Researcher: One glutamate stands out at this site, touched by both chains of the starting antibody Fv. It lies in a loop of our target, UPF0235 protein ENV53_11625 from a Candidatus Aminicenantes bacterium.

Target: MKKIRSEAETLLFKVRVKTKSSRPGVEVLGNDELLVRVRAAPERGQANEELCQLLARYFNRPRQAVTIISGVTSSSKRVVIEGVESASKPASGGKK

Starting Fv: VH: QVQLVQSGAEVKKPGASVKVSCKASGYTFTGYSIHWVRQAPGQGLEYMGWISFDSGRTNYAQKFQGRVTMTRDTSISTVYMEVRRLRSDDTAVYYCATIMNGKAVWGQGTLVTVSS VL: DIVMTQSPSSLSASVGDRVTITCRASQNVNELVHWYQHEPGKAPKLLIYAATVLQGGVTSRFSGSGSGTDFTLTISTLQPEDFATYYCLQSYSYPRTFGGGTKVDIK

The two are predicted to dock like this:
Amino acid sequence: MKKIRSEAETLLFKVRVKTKSSRPGVEVLGNDELLVRVRAAPERGQANEELCQLLARYFNRPRQAVTIISGVTSSSKRVVIEGVESASKPASGGKK
Amino acid sequence: QVQLVQSGAEVKKPGASVKVSCKASGYTFTGYSIHWVRQAPGQGLEYMGWISFDSGRTNYAQKFQGRVTMTRDTSISTVYMEVRRLRSDDTAVYYCATIMNGKAVWGQGTLVTVSS
Amino acid sequence: DIVMTQSPSSLSASVGDRVTITCRASQNVNELVHWYQHEPGKAPKLLIYAATVLQGGVTSRFSGSGSGTDFTLTISTLQPEDFATYYCLQSYSYPRTFGGGTKVDIK
């Protein structure tokens, strides 16, 4: 069976969050795990919103494609990203 | 208050084609994939495929490969789904849908009836 | 394509019963299974996103569980308004695929 086009995918990551970072960004830790550094303090809402914005930019998706499904108040979260095309999936150990 | 508004019901003969539209109201489809699902009378939900609004890339479930074409018009926030060479078992309600903030947003459905 | 095997295909239950509907994926889909309620004449209604996340506006009588290949939707105390057909949907791999549905009839 041959597919004609690339697929959009729904991805699920375990995300470890570091707050108060001077170098915000996304780092792939492998096996569907990400480290995300945010500038915001761990105050409720701000760090989570920055996290979702960074992930949306990393995967080239709108903000509304990113949903925290567990760990809202924890530094270890599970996050779903909708509509990720195969070409934009992070490689193991890759960075952006 | 986002809505997906679909075109009206259609009655077609076998062998014809039908083109159903799905228009976003209250936002644009920018950055989203739009999915199509149908339900024939007395049957379950059947996934047909999707289109990426930004790139126009599509993926069709194997059953529909070769008979279905999805397109979009970015200037009016509209996607189209066309089924060619219609058969009586293509009679169904056709839905468009997308996921926003972990929530499903569905069109109202479009009944397509195929009869001789 | 990933096959979602849903059981039972139908059931009859009384108001107040605990109802359990299962869905098995033909391969690992992580937590990327969603549960829909479908009533004739309406668009499907999302109940549970990503196996366990109850959607806003959905009664807490509904809950979901599972990961990997085995998933469950539970209605803790069946009410007359729960008369509908329920579908699981996987979004792990394209094409997305629905389970065959479970029609719940209330006696």

Modeller: That is Glu82. H: and L: mark the antibody's heavy and light chains, each numbered sequentially; unprefixed residues are the target's. All structures and binding changes here are computed predictions, not observations.

Researcher: How does H:Ser33→His + L:Val53→Leu compare with the starting design?

Modeller: It is predicted to outperform it. In CDR-H1, serine has no steady contact, whereas the longer histidine hydrogen-bonds to Glu9 and Glu85 and rests against Gly83. The CDR-L2 leucine only grazes Ile69, which valine lies against. Histidine seems the likelier contributor, but neither replacement is isolated. This mutant becomes the template, our best design so far.

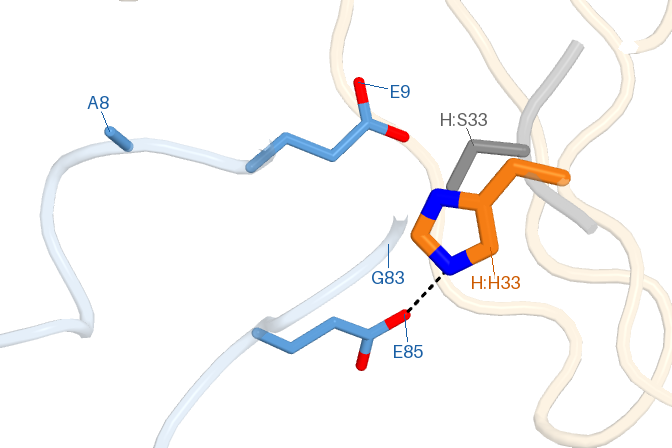
H:Ser33→His near Glu9, Gly83 and Glu85, with the old side chain gray, the new orange and target residues blue. Throughout, dashed lines are the polar contacts of just the one model drawn; the text counts only contacts that most of the models share.

Researcher: Should H:Ser52→Thr + L:Leu32→Glu bind worse than the template?

Modeller: Yes, far worse in the prediction, with no reliable docking. H:Ser52 in CDR-H2 only brushes Glu85, but L:Leu32 in CDR-L1 covers Thr10, Leu12 and Val80. A charge on that largely nonpolar patch is plausibly costly, though threonine may also hurt.

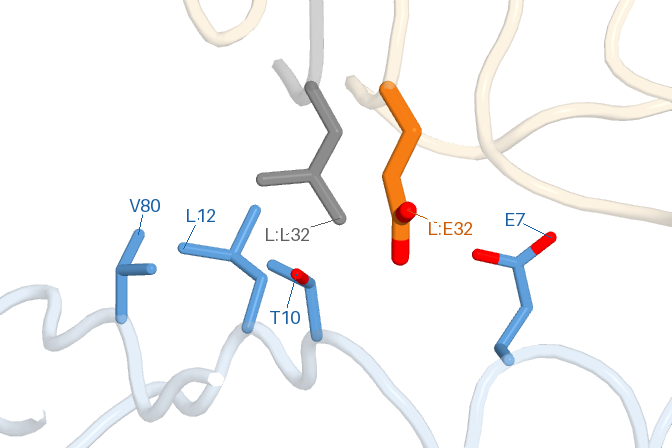
L:Leu32→Glu near Thr10, Leu12 and Val80.

Researcher: Where does L:Tyr94→Arg stand?

Modeller: Ahead in predicted binding, so it joins the template. This CDR-L3 tyrosine hardly reaches Glu7. Arginine lies along Glu7 and Glu9, hydrogen-bonds to the Glu7 and Ala8 backbone, and forms a salt bridge with Glu9. A long, positive side chain appears to suit this acidic loop.

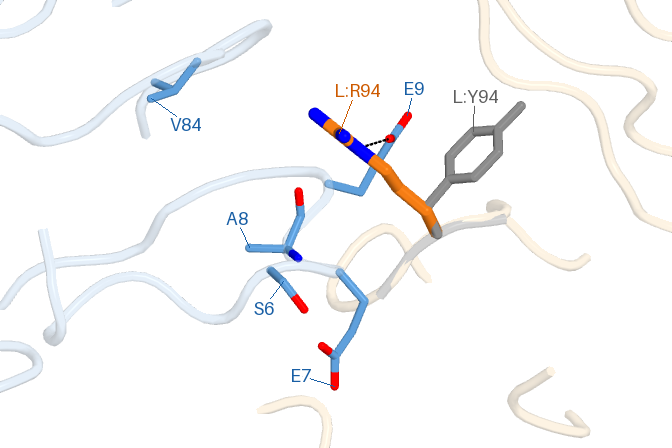
L:Tyr94→Arg beside Glu7, Ala8 and Glu9.

Researcher: L:Tyr49→Val + L:Arg96→Lys: keep, cut or indifferent?

Modeller: Cut; predicted binding falls sharply, and the placement is uncertain. The framework tyrosine covers Ile69 and Val80 and hydrogen-bonds to Glu82, while the CDR-L3 arginine bridges Glu9 and Glu82. Valine lacks the reach and hydroxyl, and lysine, though positive, may not span both carboxylates.

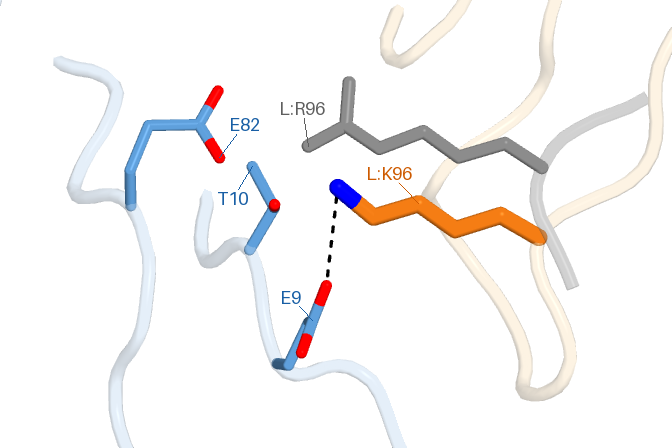
L:Arg96→Lys near Glu9 and Glu82.

Researcher: How does H:Ser52→Thr + L:Ser91→Arg compare?

Modeller: It falls far short in the model, with no dependable arrangement to inspect. In the template, H:Ser52 now hydrogen-bonds to Glu85, and L:Ser91 in CDR-L3 holds Thr10 through backbone and side chain. Either larger residue could crowd its site.

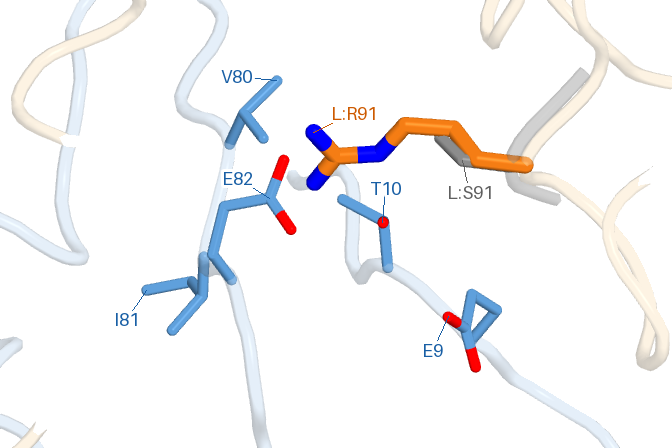
L:Ser91→Arg near Thr10 and Glu82, laid onto the earlier design's pose.

Researcher: Should L:Tyr92→Gly + L:Arg96→Val bind worse?

Modeller: Yes, it is predicted to be much weaker, and again its position is unresolved. The CDR-L3 tyrosine contacts Arg5 and pairs its backbone with Glu9. Glycine removes the ring and may loosen the loop, while valine cannot make arginine's salt bridges.

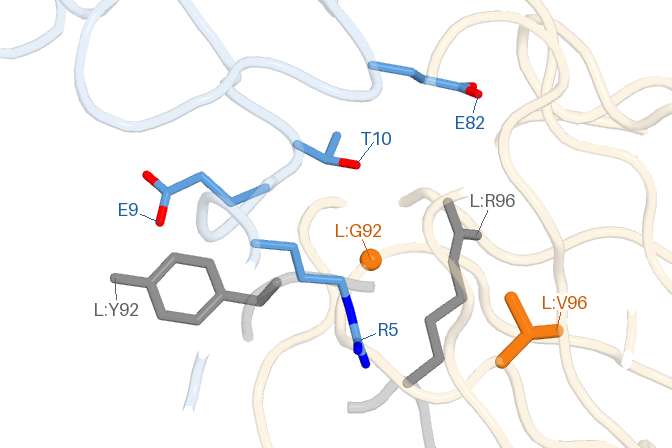
L:Tyr92→Gly + L:Arg96→Val near Arg5, Glu9 and Glu82.

Researcher: Where does H:Tyr32→Asp + H:Arg57→Ile stand?

Modeller: Ahead in computed binding, so both enter the template. In CDR-H1, aspartate keeps tyrosine's hydrogen bond to Gln64 but gives up its packing against Pro62 and Gln64. In CDR-H2, isoleucine only skims Glu85, as arginine does in the preceding template. These contacts don't explain the gain.

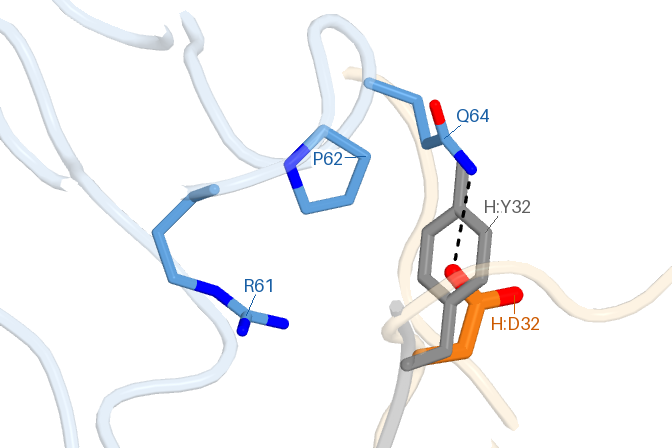
H:Tyr32→Asp near Arg61, Pro62 and Gln64.

Researcher: Your call on H:Tyr27→Phe + H:His33→Thr?

Modeller: Indifferent; predicted binding is about flat, and the template stays. Neither aromatic residue at H:27 in CDR-H1 contacts the target steadily. Threonine loses histidine's hydrogen bonds to Gly83 and Glu85, just grazing Arg61 and Gly83. Histidine therefore seems dispensable in this setting, despite its contacts.

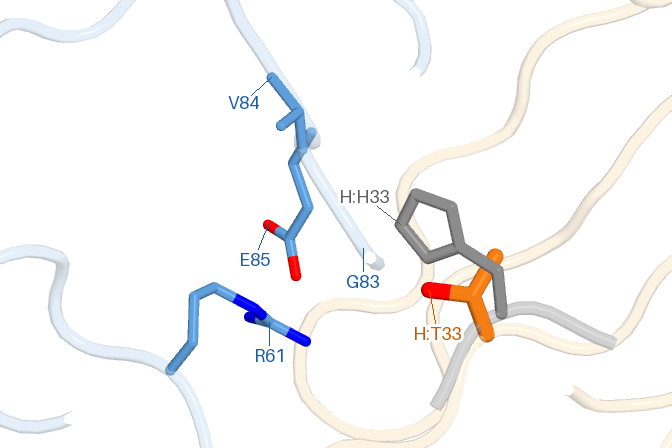
H:His33→Thr near Arg61, Gly83 and Glu85.

Researcher: How does H:Ser52→His + L:Arg96→Leu compare?

Modeller: It falls well short in predicted affinity and finds no trustworthy fit. A bulky ring replaces the hydroxyl bonded to Glu85, and leucine offers Glu9 and Glu82 no countercharge. Either could be responsible.

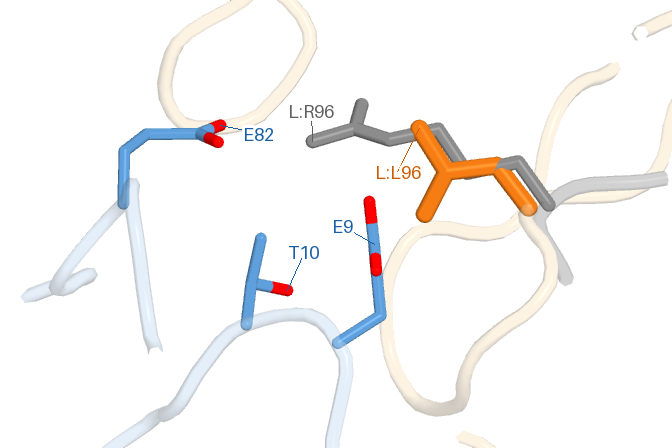
L:Arg96→Leu near Glu9 and Glu82, laid onto the earlier design's pose.

Researcher: Should L:Tyr49→Ser + L:Tyr92→Pro bind worse?

Modeller: Yes, far worse, the model predicts. Serine loses tyrosine's contacts with Thr67, Ile69, Val80 and Glu82. Proline keeps the backbone bond to Glu9 but lets go of Arg5, and CDR-L1 loses its packing on Leu12. Removing both rings probably leaves too little surface engaged.

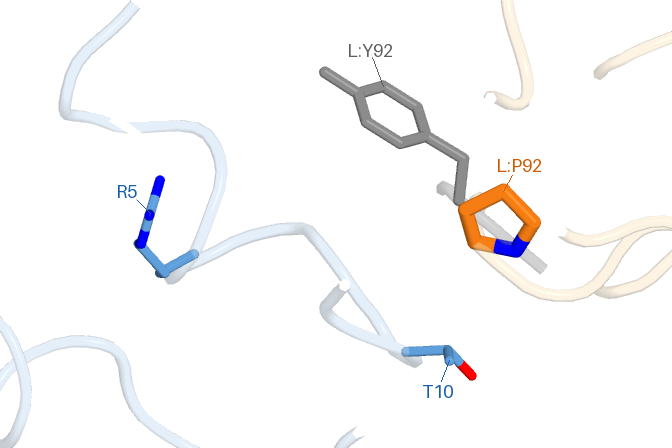
L:Tyr92→Pro near Arg5 and Thr10.

Researcher: Where does H:Trp50→His + H:Ile99→His stand?

Modeller: Far behind in predicted binding. The CDR-H2 tryptophan hydrogen-bonds to Glu9, and the CDR-H3 isoleucine leans on Glu82; each histidine scarcely touches that partner. H:His33 also loses Glu85. The fit around the glutamates seems to slacken.

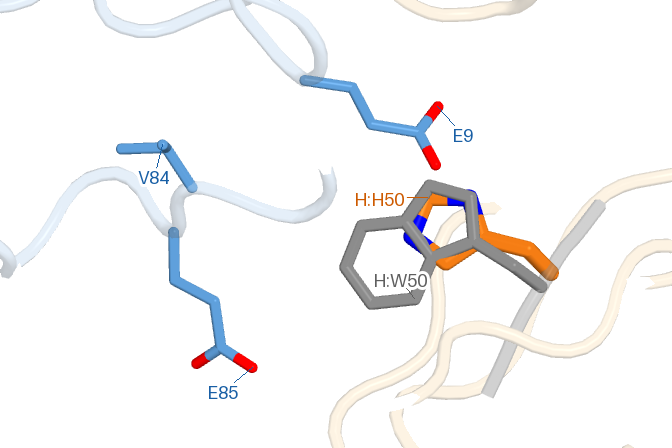
H:Trp50→His near Glu9 and Glu85.

Researcher: Keep or cut H:Trp50→Lys + H:Asn101→Trp?

Modeller: Cut; modelled binding worsens. Lysine gains a salt bridge to Glu9, and the new CDR-H3 tryptophan covers Thr67, Ile69 and Val80. But asparagine's backbone bond to Gln64 goes, as do the bonds from H:Gly102 to Thr67 and H:Ser55 to Glu85. The new contacts apparently don't repay those losses.

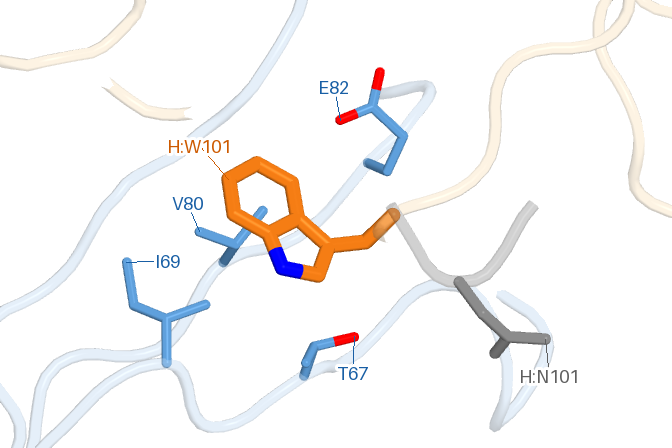
H:Asn101→Trp near Thr67, Ile69 and Val80, with the old binder laid onto the new pose.

Researcher: How does H:Ser52→Pro compare?

Modeller: It falls far short in the prediction. Proline has no hydroxyl to offer Glu85 and hardly meets it; H:His33 loses Glu85 too, and H:Ile99 leaves Glu82. This lone replacement shows the position is sensitive. Taken with the threonine and histidine mutants, it suggests a need for both small size and a hydroxyl, although proline may also distort the loop.

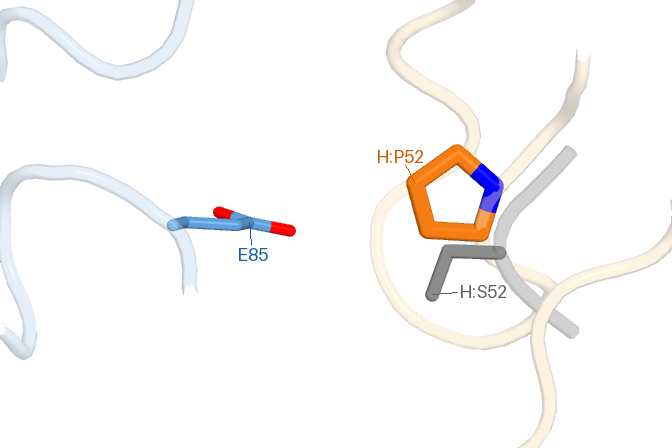
H:Ser52→Pro beside Glu85.

Researcher: Should H:Ser55→Ile + L:Tyr49→Met bind worse?

Modeller: Yes, weaker binding is expected. In CDR-H2, isoleucine trades serine's hydrogen bond to Glu85 for contact with Lys89. Methionine retains only Val80 among tyrosine's partners. Each replacement removes a hydroxyl from a glutamate, which plausibly contributes.

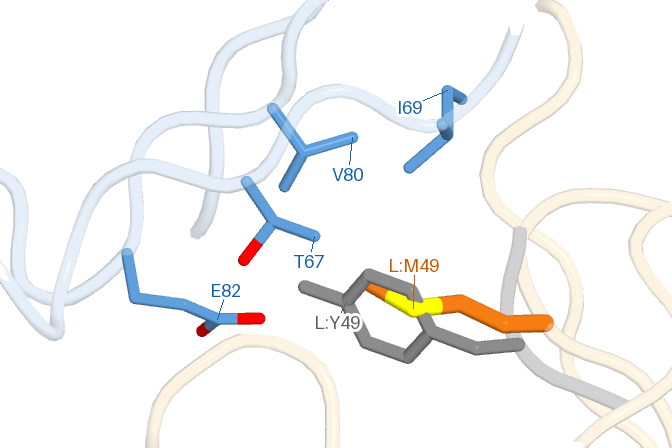
L:Tyr49→Met near Thr67, Ile69, Val80 and Glu82.

Researcher: Where does L:Leu53→Gln + L:Arg94→Lys stand?

Modeller: Behind in computed affinity. Leucine now rests on Ile69, which polar glutamine only brushes. Lysine keeps the Glu7 and Ala8 bonds but loses arginine's salt bridge to Glu9 and its bond to the Val84 backbone. Charge alone may not replace arginine's broad, hydrogen-bonding tip, though glutamine could share the blame.

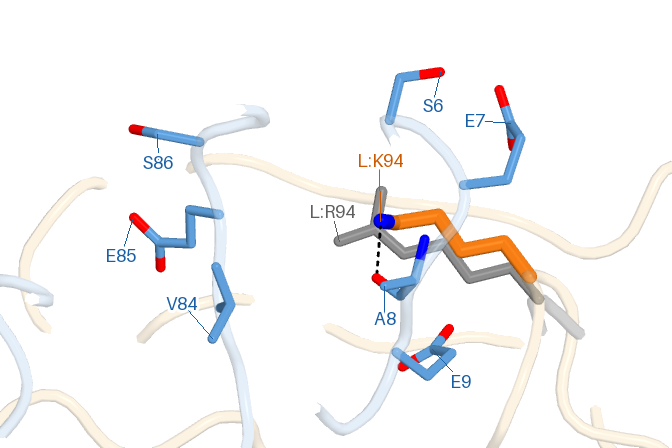
L:Arg94→Lys near Glu7, Ala8, Glu9 and Val84.

Researcher: Which design is best overall?

Modeller: The one carrying H:Tyr32→Asp + H:Ser33→His + H:Arg57→Ile + L:Val53→Leu + L:Tyr94→Arg. It is predicted to bind far better than the start, with a confidently modelled interface.

Final Fv: VH: QVQLVQSGAEVKKPGASVKVSCKASGYTFTGDHIHWVRQAPGQGLEYMGWISFDSGITNYAQKFQGRVTMTRDTSISTVYMEVRRLRSDDTAVYYCATIMNGKAVWGQGTLVTVSS VL: DIVMTQSPSSLSASVGDRVTITCRASQNVNELVHWYQHEPGKAPKLLIYAATLLQGGVTSRFSGSGSGTDFTLTISTLQPEDFATYYCLQSYSRPRTFGGGTKVDIK

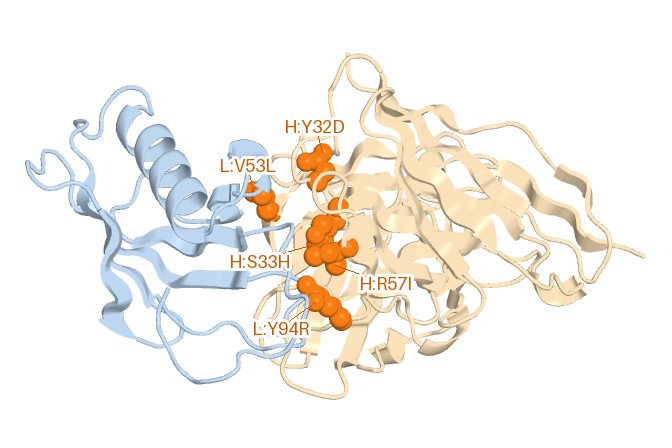
The final complex, with the target pale blue, the binder pale orange and side chains that differ from the start as orange spheres.

Researcher: What does this target want from a binder?

Modeller: The predictions favor arginines and hydrogen-bond donors around its glutamates: L:Arg94 at Glu9, L:Arg96 between Glu9 and Glu82, H:Trp50 at Glu9, and small H:Ser52 and H:Ser55 at Glu85. They favor L:Tyr49, whose ring covers the strands while its hydroxyl reaches Glu82, and leucines at L:32 and L:53 over Leu12, Val80 and Ile69. L:Ser91 and L:Tyr92 hold the loop from Arg5 to Thr10, while CDR-H3 makes backbone bonds to Gln64 and Thr67.

They disfavor swapping those arginines for lysine, shrinking those tyrosines, putting charge on the nonpolar patch, or changing H:Ser52. The single-replacement evidence is limited to L:Arg94 and H:Ser52; the rest is inferred from contacts and paired changes.